Side-chain swaps in a nanobody modelled against an EthD domain-containing protein

An arginine on a loop stood out in the largely hydrophobic site that this nanobody faced on its target, an EthD domain-containing protein from Alphaproteobacteria. No assay was performed: every structure and binding outcome described here was a computational prediction.

Target sequence: MTVTLITLLKRREGMSKADFIRYYEETHRLIGEQVLAGHATRYVRRFLHPADGTEQHEDADVVTEIDFPDQAACDACLTALADPATAAMIAADEENLFDRNRIRMFTVEEHQSALPPLPR

Starting nanobody: QVQLVESGGGLVQPGGSLRLSCAASGFNLFFAHMTWVRQAPGKGPEWIAVIERVYGLVRTDSTKGRFTISRDNAKNTLYLQMTSLKPEDTALYYCAKLKKPDDPTDYDYRGPGTQVTVSS

Folding the sequences together gives this model.
Amino acid sequence: MTVTLITLLKRREGMSKADFIRYYEETHRLIGEQVLAGHATRYVRRFLHPADGTEQHEDADVVTEIDFPDQAACDACLTALADPATAAMIAADEENLFDRNRIRMFTVEEHQSALPPLPR
Amino acid sequence: QVQLVESGGGLVQPGGSLRLSCAASGFNLFFAHMTWVRQAPGKGPEWIAVIERVYGLVRTDSTKGRFTISRDNAKNTLYLQMTSLKPEDTALYYCAKLKKPDDPTDYDYRGPGTQVTVSS
């Protein structure tokens, strides 16, 4: 019954990736933690570096995962995010950090394989 | 499949009020950027208001301060509250699902619209 939201994000124009990661982890993450407290069970930021070393225009810079114990917890959290004062504060911070036109949110249909344990 | 169906239009006197509805199906309205657009006879389309996904932040054309966009996520329905109606507001009004929050003219789905006629 775990509910997962995945978000793909791109840094705003004119921002280096190093500055993006720093701002995200020093400012935006803390706002996220406060809003998610009491609702989410997991909040992960995965900053992406092209495995072949080549950045492409279509690349996201970060994938975030937020896990909730059930749909009710997710719905309560999203309702809290829509509070006008909360929404305005978060949106202002997102303007400092993200290209708003490239934010993509996904609900997740998860399928898991059972793999043998690693040796030893 | 995505569907949008508007209702609530009709004939109204100057100074009157109307509330338009846009029933959405095939997607969760909460995760969509939505807009209301109008088109008067002989004129191009004119966006009125946008409500952004999740946070529900609203942008309006400053010249349209009489109109308010809102949503009811439980009913999966978008609304446009119109007040102080004038003959110049006579138009076909339709809702649309936007691709991006910053471009209210670039949408992937729209409804057939509902006619609003403001006349003595």

Residues were numbered sequentially along each chain, without an antibody numbering scheme. The arginine, R100, lay in the target's loop region with N101 and I103. Helices supplied L78, L81, A87, I90, A91 and the acidic E94, and strands supplied L5 and M105. The nanobody set CDR1 against L5, L78 and M105, spread CDR2 from the helical surface to the loop, and brought CDR3 to R100 and N101. Each mutant was made from, and compared with, the best design up to that point, called the parent sequence. All swaps were in the binder.

The first mutant carried T105→S, at a CDR3 threonine with no lasting contact with the target. Predicted binding was essentially unchanged, and the parent sequence was kept. Serine made no lasting contact either, so the lost methyl group probably mattered little to the interface.

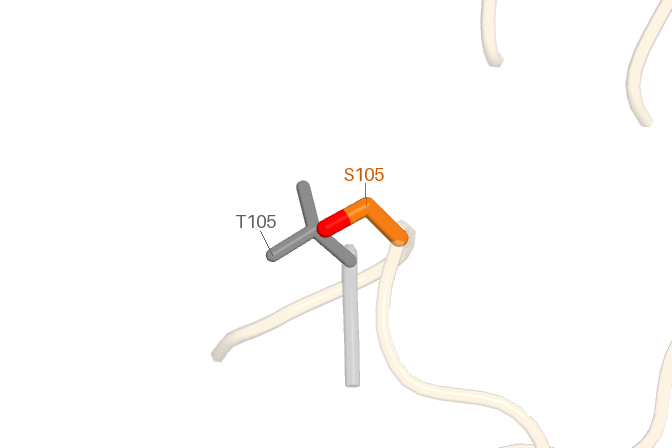
T105→S, with the old side chain gray and the new one orange; target residues, blue in the close-ups, were too distant to be drawn here. Only one of the repeated predictions is pictured each time, with dashes for its possible hydrogen bonds; the discussion ignores those that don't recur across predictions.

R53→G removed a CDR2 arginine that lay against target I103 and hydrogen-bonded to its backbone. The modelled interaction stayed about as strong, and the swap was not retained. Glycine did not engage the target, which suggested that the arginine's contacts added little overall.

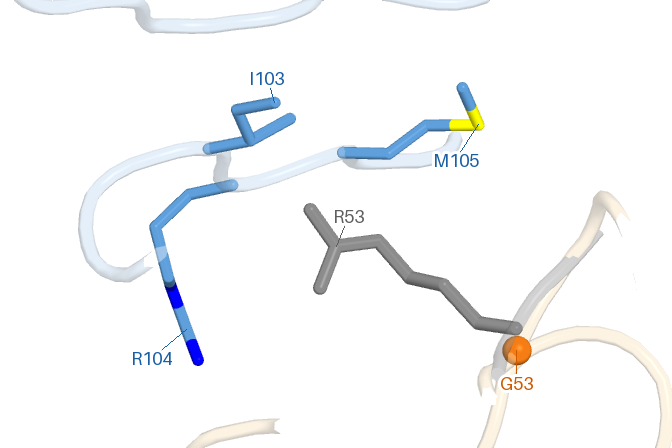
R53→G beside target I103, R104 and M105.

Y55→R replaced a CDR2 tyrosine that rested on target L81, A87 and I90 and formed a hydrogen bond with E94. The swap was predicted to impair binding and was dropped. No reliable arrangement of the complex emerged. Arginine could in principle pair with E94, but its charged end was probably a poor substitute for a ring on this nonpolar helical surface.

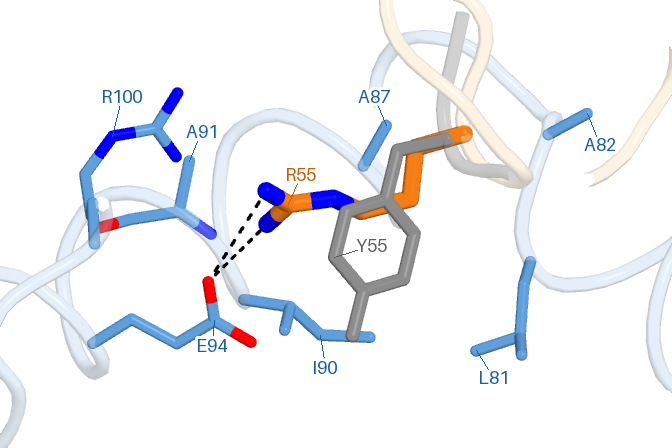
Y55→R among target L81, A87, I90, E94 and R100.

In CDR3, P101→H altered a proline that touched target R100. Predicted binding remained about level, and proline stayed. Histidine kept the R100 contact and added a hydrogen bond to target N101, which may have been worth little because such polar groups can also bond to water.

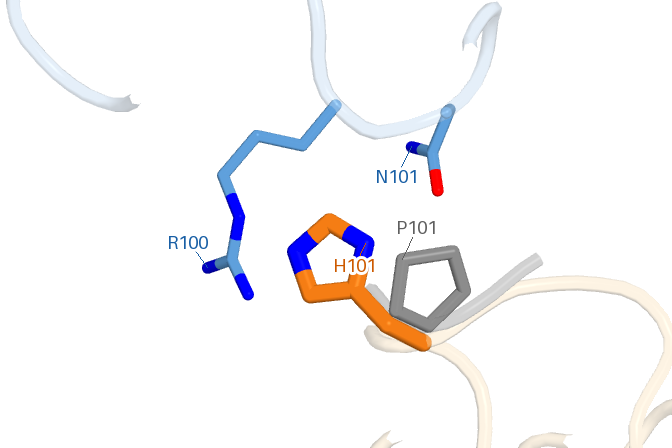
P101→H with target R100 and N101.

F31→Y in CDR1 was combined with K100→Y in CDR3. The phenylalanine had contacted target L5, L78 and M105, and the lysine had lain against target N101. The pair gave a predicted gain and became the parent sequence. Binder Y31 touched L78 and M105 but no longer L5, while Y100 kept the N101 contact and binder P101 now reached N101 too. A ring at position 100 may have seated CDR3 better against the loop, but neither swap was tested alone, so the gain could not be assigned.

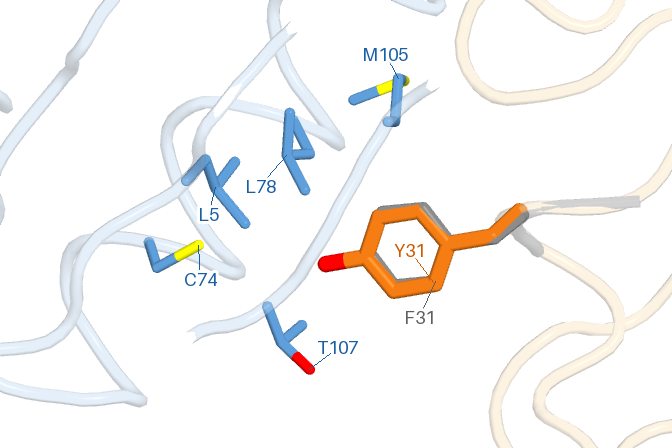
F31→Y amid target L5, C74, L78, M105 and T107.

The next mutant paired R53→L with Y55→M in CDR2. In the parent sequence, the arginine touched target I103, and the tyrosine met L81, A87, I90 and E94. Predicted binding was reduced, and both swaps were discarded. Leucine found no stable partner, and methionine kept the nonpolar contacts but lost E94. Binder L57 gained target A91 and binder D102 gained a hydrogen bond to N101, but P101 and D102 both let go of target R100. Loss of the E94 hydrogen bond and of D102's salt bridge plausibly contributed.

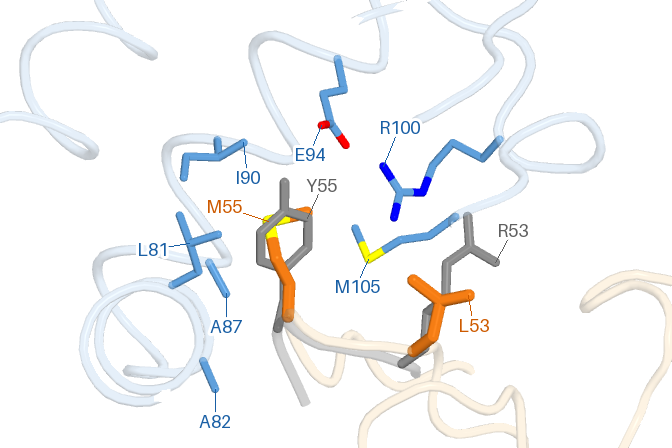
Y55→M and R53→L with target L81, A87, I90, E94, R100 and M105.

Y55→I, Y100→S and D102→Q together replaced the tyrosine on the target's helical surface, the tyrosine against target N101, and the CDR3 aspartate that formed a salt bridge with target R100. The modelled interaction became much weaker, and the mutant was set aside. The nanobody could not be placed with confidence. Removing both rings and a negative charge probably loosened CDR2 and CDR3 at once, although each swap's share was unknown.

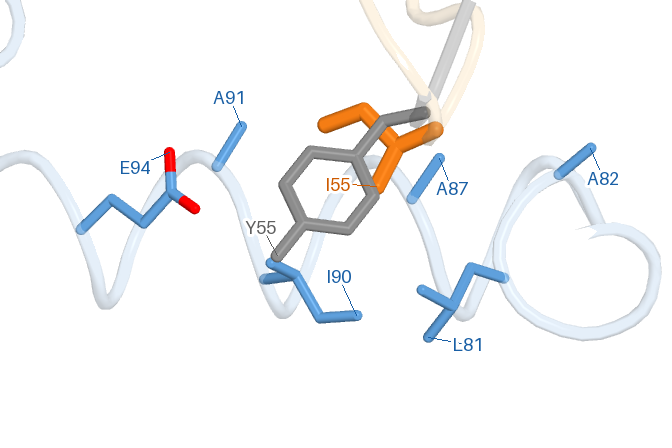
Y55→I near target L81, A87, I90, A91 and E94.

Another mutant combined Y55→F, P101→R and D102→R. The tyrosine's hydroxyl had bonded to target E94, the proline had touched R100 and N101, and the aspartate had paired with R100. A large predicted loss followed, leaving the parent sequence in place. There was no dependable model of the contacts. Arginines introduced beside target R100 would be expected to repel it, possibly compounding the loss of the hydroxyl.

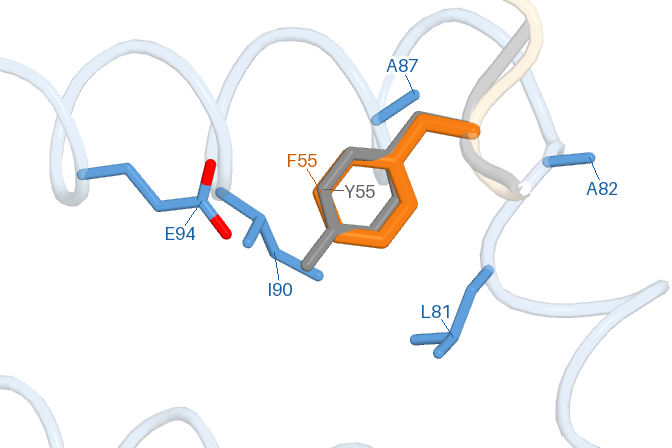
Y55→F against target L81, A82, A87, I90 and E94.

P101→E put an acid in place of the CDR3 proline that lay against target R100 and N101. This swap was expected to hurt binding and was not kept. The glutamate formed a salt bridge with R100, but it also sat near the like-charged target E95, and binder D102 lost its own bridge to R100 while gaining a hydrogen bond to N101. The new acid thus seemed to displace an existing ion pair and bring a repulsion with it.

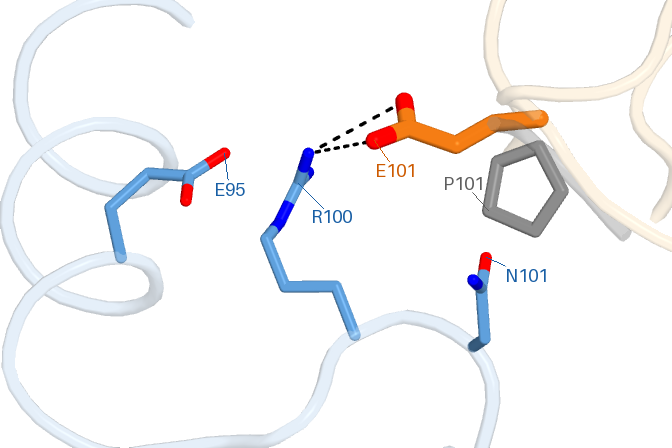
P101→E with target E95, R100 and N101.

Y31→V and D102→K changed the CDR1 ring that contacted target L78 and M105 and the CDR3 acid paired with target R100. Predicted binding fell sharply, and neither swap was carried forward. The position of the binder was too uncertain for contacts to be read. Valine may have been too short to cover the hydrophobic patch, and lysine reversed the charge facing R100; either could have caused the loss.

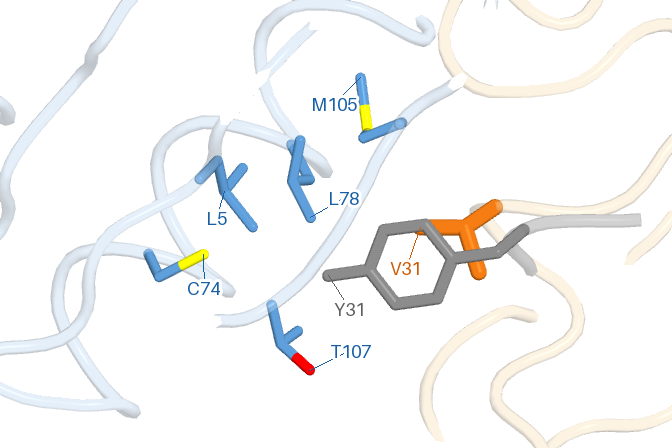
Y31→V surrounded by target L5, C74, L78, M105 and T107.

Y31→N, made alone, replaced the same tyrosine on target L78 and M105. It was predicted to impair binding severely, so tyrosine remained. No trustworthy complex was obtained. Because both phenylalanine and tyrosine had been accommodated here, the likely requirement was a broad nonpolar face, which a small polar amide could not supply.

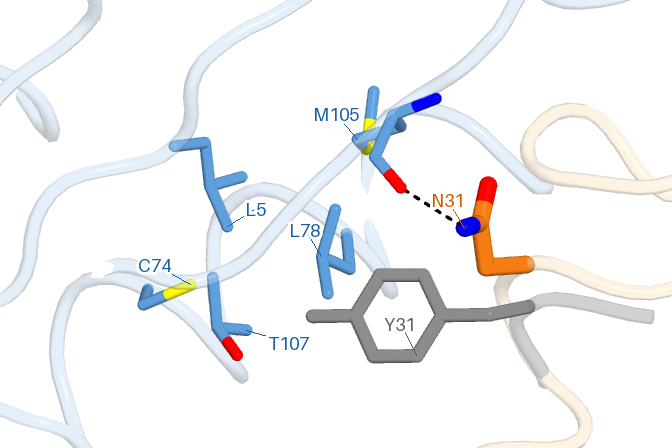
Y31→N in the vicinity of target L5, C74, L78, M105 and T107.

F30→Y added a hydroxyl to the neighbouring CDR1 ring, which leaned on target L78. There was no appreciable change in predicted binding, and the parent sequence stood. Tyrosine kept the L78 contact and hydrogen-bonded to that residue's backbone, and binder Y31 gained target L5. The contacts did not explain why these additions brought no benefit.

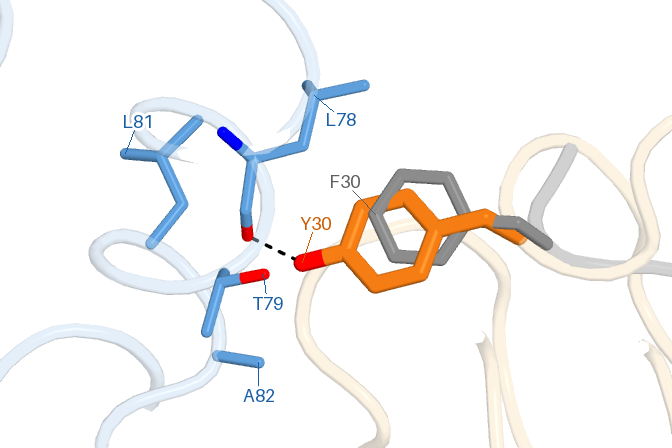
F30→Y next to target L78, T79, L81 and A82.

Y55→F, this time alone, took the hydroxyl from the tyrosine that covered target L81, A87 and I90 and bonded to E94. The modelled interaction got weaker, and the swap was rejected. Phenylalanine preserved the nonpolar contacts but no longer touched E94. As the side chains differed only by the hydroxyl, its hydrogen bond was the likely advantage of tyrosine, consistent with the earlier methionine mutant.

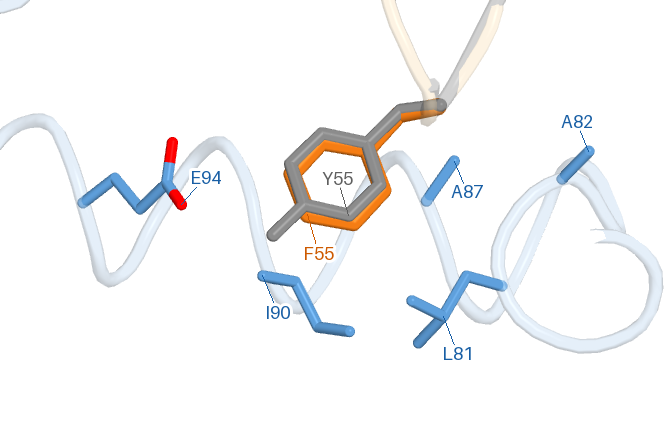
Y55→F with target L81, A82, A87, I90 and E94.

E52→L exchanged a CDR2 glutamate, salt-bridged to target R100, for an uncharged side chain of similar size. Predicted binding was greatly reduced, and glutamate was retained. The prediction did not settle on a bound arrangement. A hydrocarbon side chain presumably could not offset the arginine's positive charge as an acid did.

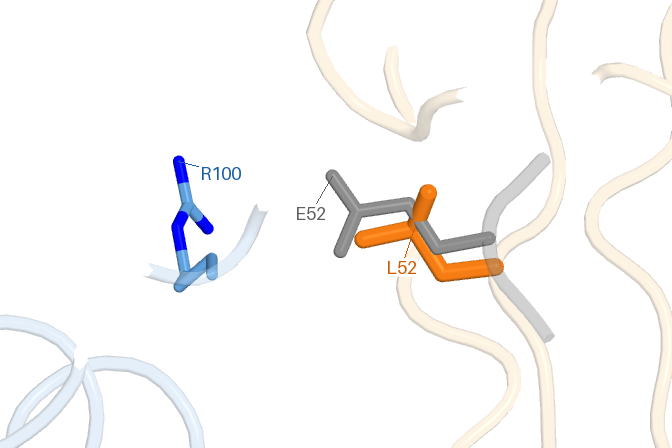
E52→L beside target R100.

R53→G, L57→F and D102→W were introduced together. In CDR2, the arginine had touched target I103 and the leucine target A87, while the CDR3 aspartate had paired with R100. The combination was expected to hurt binding badly and was abandoned. It yielded no credible interface. R53→G alone had been neutral in the starting design, which pointed toward the bulkier ring at position 57 or the replacement of the acid at 102, without distinguishing between them.

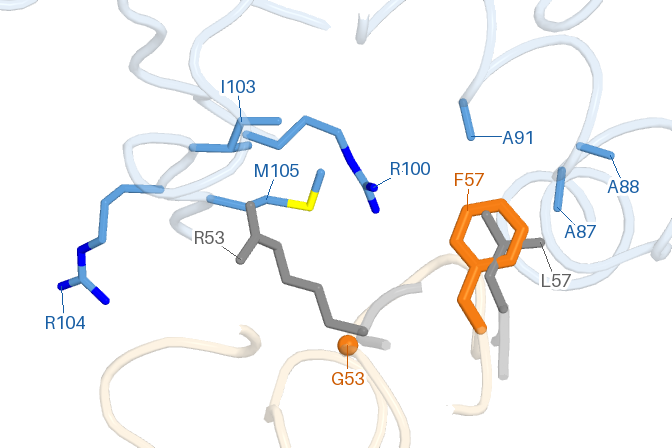
L57→F and R53→G with target A87, A88, A91, R100, I103 and M105.

F30→V replaced the CDR1 ring on target L78 with a short, branched side chain. The result was a large predicted gain, and this mutant became the parent sequence. Valine still touched L78, while binder Y31 gained target L5 and binder V54 gained L78. The smaller residue may have let its neighbours settle closer to the hydrophobic patch. The L5 contact had also appeared in the neutral F30→Y mutant, so it was unlikely to account for the gain by itself.

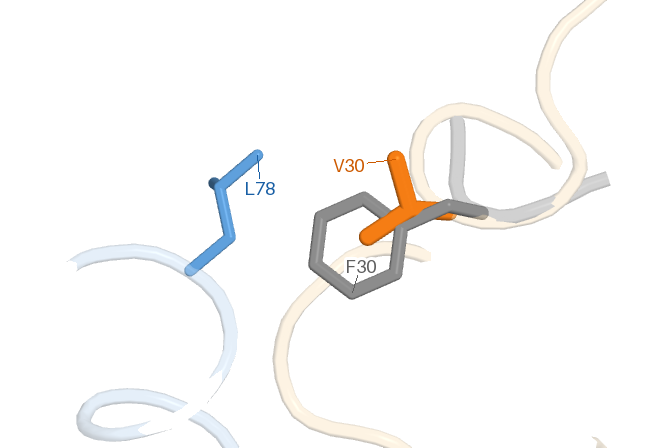
F30→V against target L78.

E52→R reversed the charge of the CDR2 glutamate paired with target R100. The modelled interaction weakened markedly, and the swap was not adopted. The new arginine formed a salt bridge with target E94 but lay close to the positive R100. Binder R53 lost its hydrogen bond to the target I103 backbone and picked up M105, and binder P101 lost contact with R100. Repulsion and the accompanying rearrangement apparently outweighed the new ion pair.

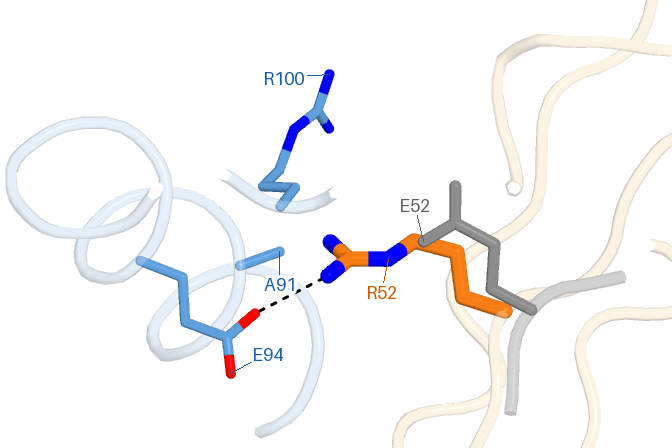
E52→R among target A91, E94 and R100.

E52→L was then made in the parent sequence carrying V30, again removing the glutamate bridged to target R100. It gave a predicted loss, less severe than before, and was discarded. This time the complex could be modelled: leucine made no persistent contact, and binder D102 gained a contact with target N101. The result again suggested that negative charge was useful here.

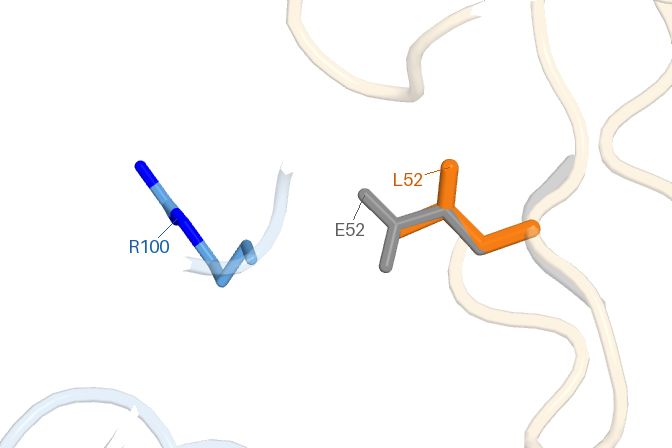
E52→L shown with target R100.

H33→D in CDR1 was combined with E52→D and R53→K in CDR2. The histidine had no regular target contact, the glutamate paired with target R100, and the arginine lay on target I103 and bonded to its backbone. Predicted binding was improved, and all the swaps entered the parent sequence. Neither new aspartate touched the target consistently, and lysine kept the I103 contact without the hydrogen bond. Binder D102, however, now lay against target N101, with hydrogen bonding that included the backbone. Closer seating of CDR3, or longer-range attraction between the acids and R100, may have contributed, but no swap could be credited individually. A direct salt bridge from position 52 was evidently dispensable in this setting.

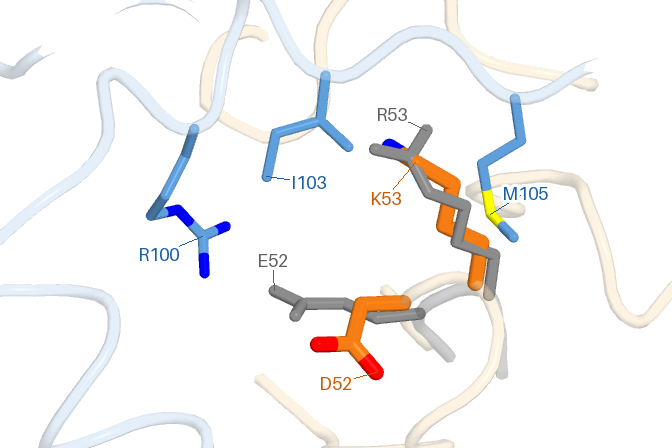
R53→K and E52→D near target R100, I103 and M105.

This mutant was the best design overall. It carried F30→V, F31→Y, H33→D, E52→D, R53→K and K100→Y, its interface was modelled with confidence, and its predicted binding was much stronger than that of the starting nanobody.

Final sequence: QVQLVESGGGLVQPGGSLRLSCAASGFNLVYADMTWVRQAPGKGPEWIAVIDKVYGLVRTDSTKGRFTISRDNAKNTLYLQMTSLKPEDTALYYCAKLKYPDDPTDYDYRGPGTQVTVSS

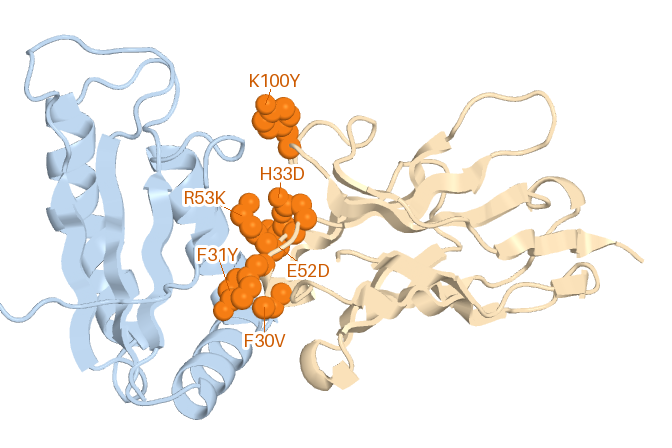
The whole final complex, with the target pale blue, the binder pale orange and the side chains that differ from the start as orange spheres.

Taken together, the predictions favored a binder that covered the target's hydrophobic surface and presented acids toward its arginine. On the helical surface they favored tyrosine at binder position 55, with its ring on target L81, A87 and I90 and its hydroxyl bonded to E94, flanked by the nonpolar V54 and L57. Every mutant that replaced this tyrosine showed a predicted loss, even with phenylalanine. Over target L5, L78, M105 and T107 they favored an aromatic residue at binder position 31, and at position 30 the compact valine was strongly preferred to a ring.

At the target loop, the favored design kept binder D102 against R100 and N101, supported by Y100 and P101. Every mutant lacking D102 showed a large predicted loss, although each also carried other swaps. Position 52 was best left acidic, with aspartate tested only alongside D33 and K53, whereas binder positions 53 and 105 tolerated the single swaps tried. The predictions disfavored positive charge facing target R100, leucine at position 52, a small polar residue at 31, and an extra acid at 101 near target E95. A new hydrogen bond or salt bridge was not in itself enough for a predicted gain.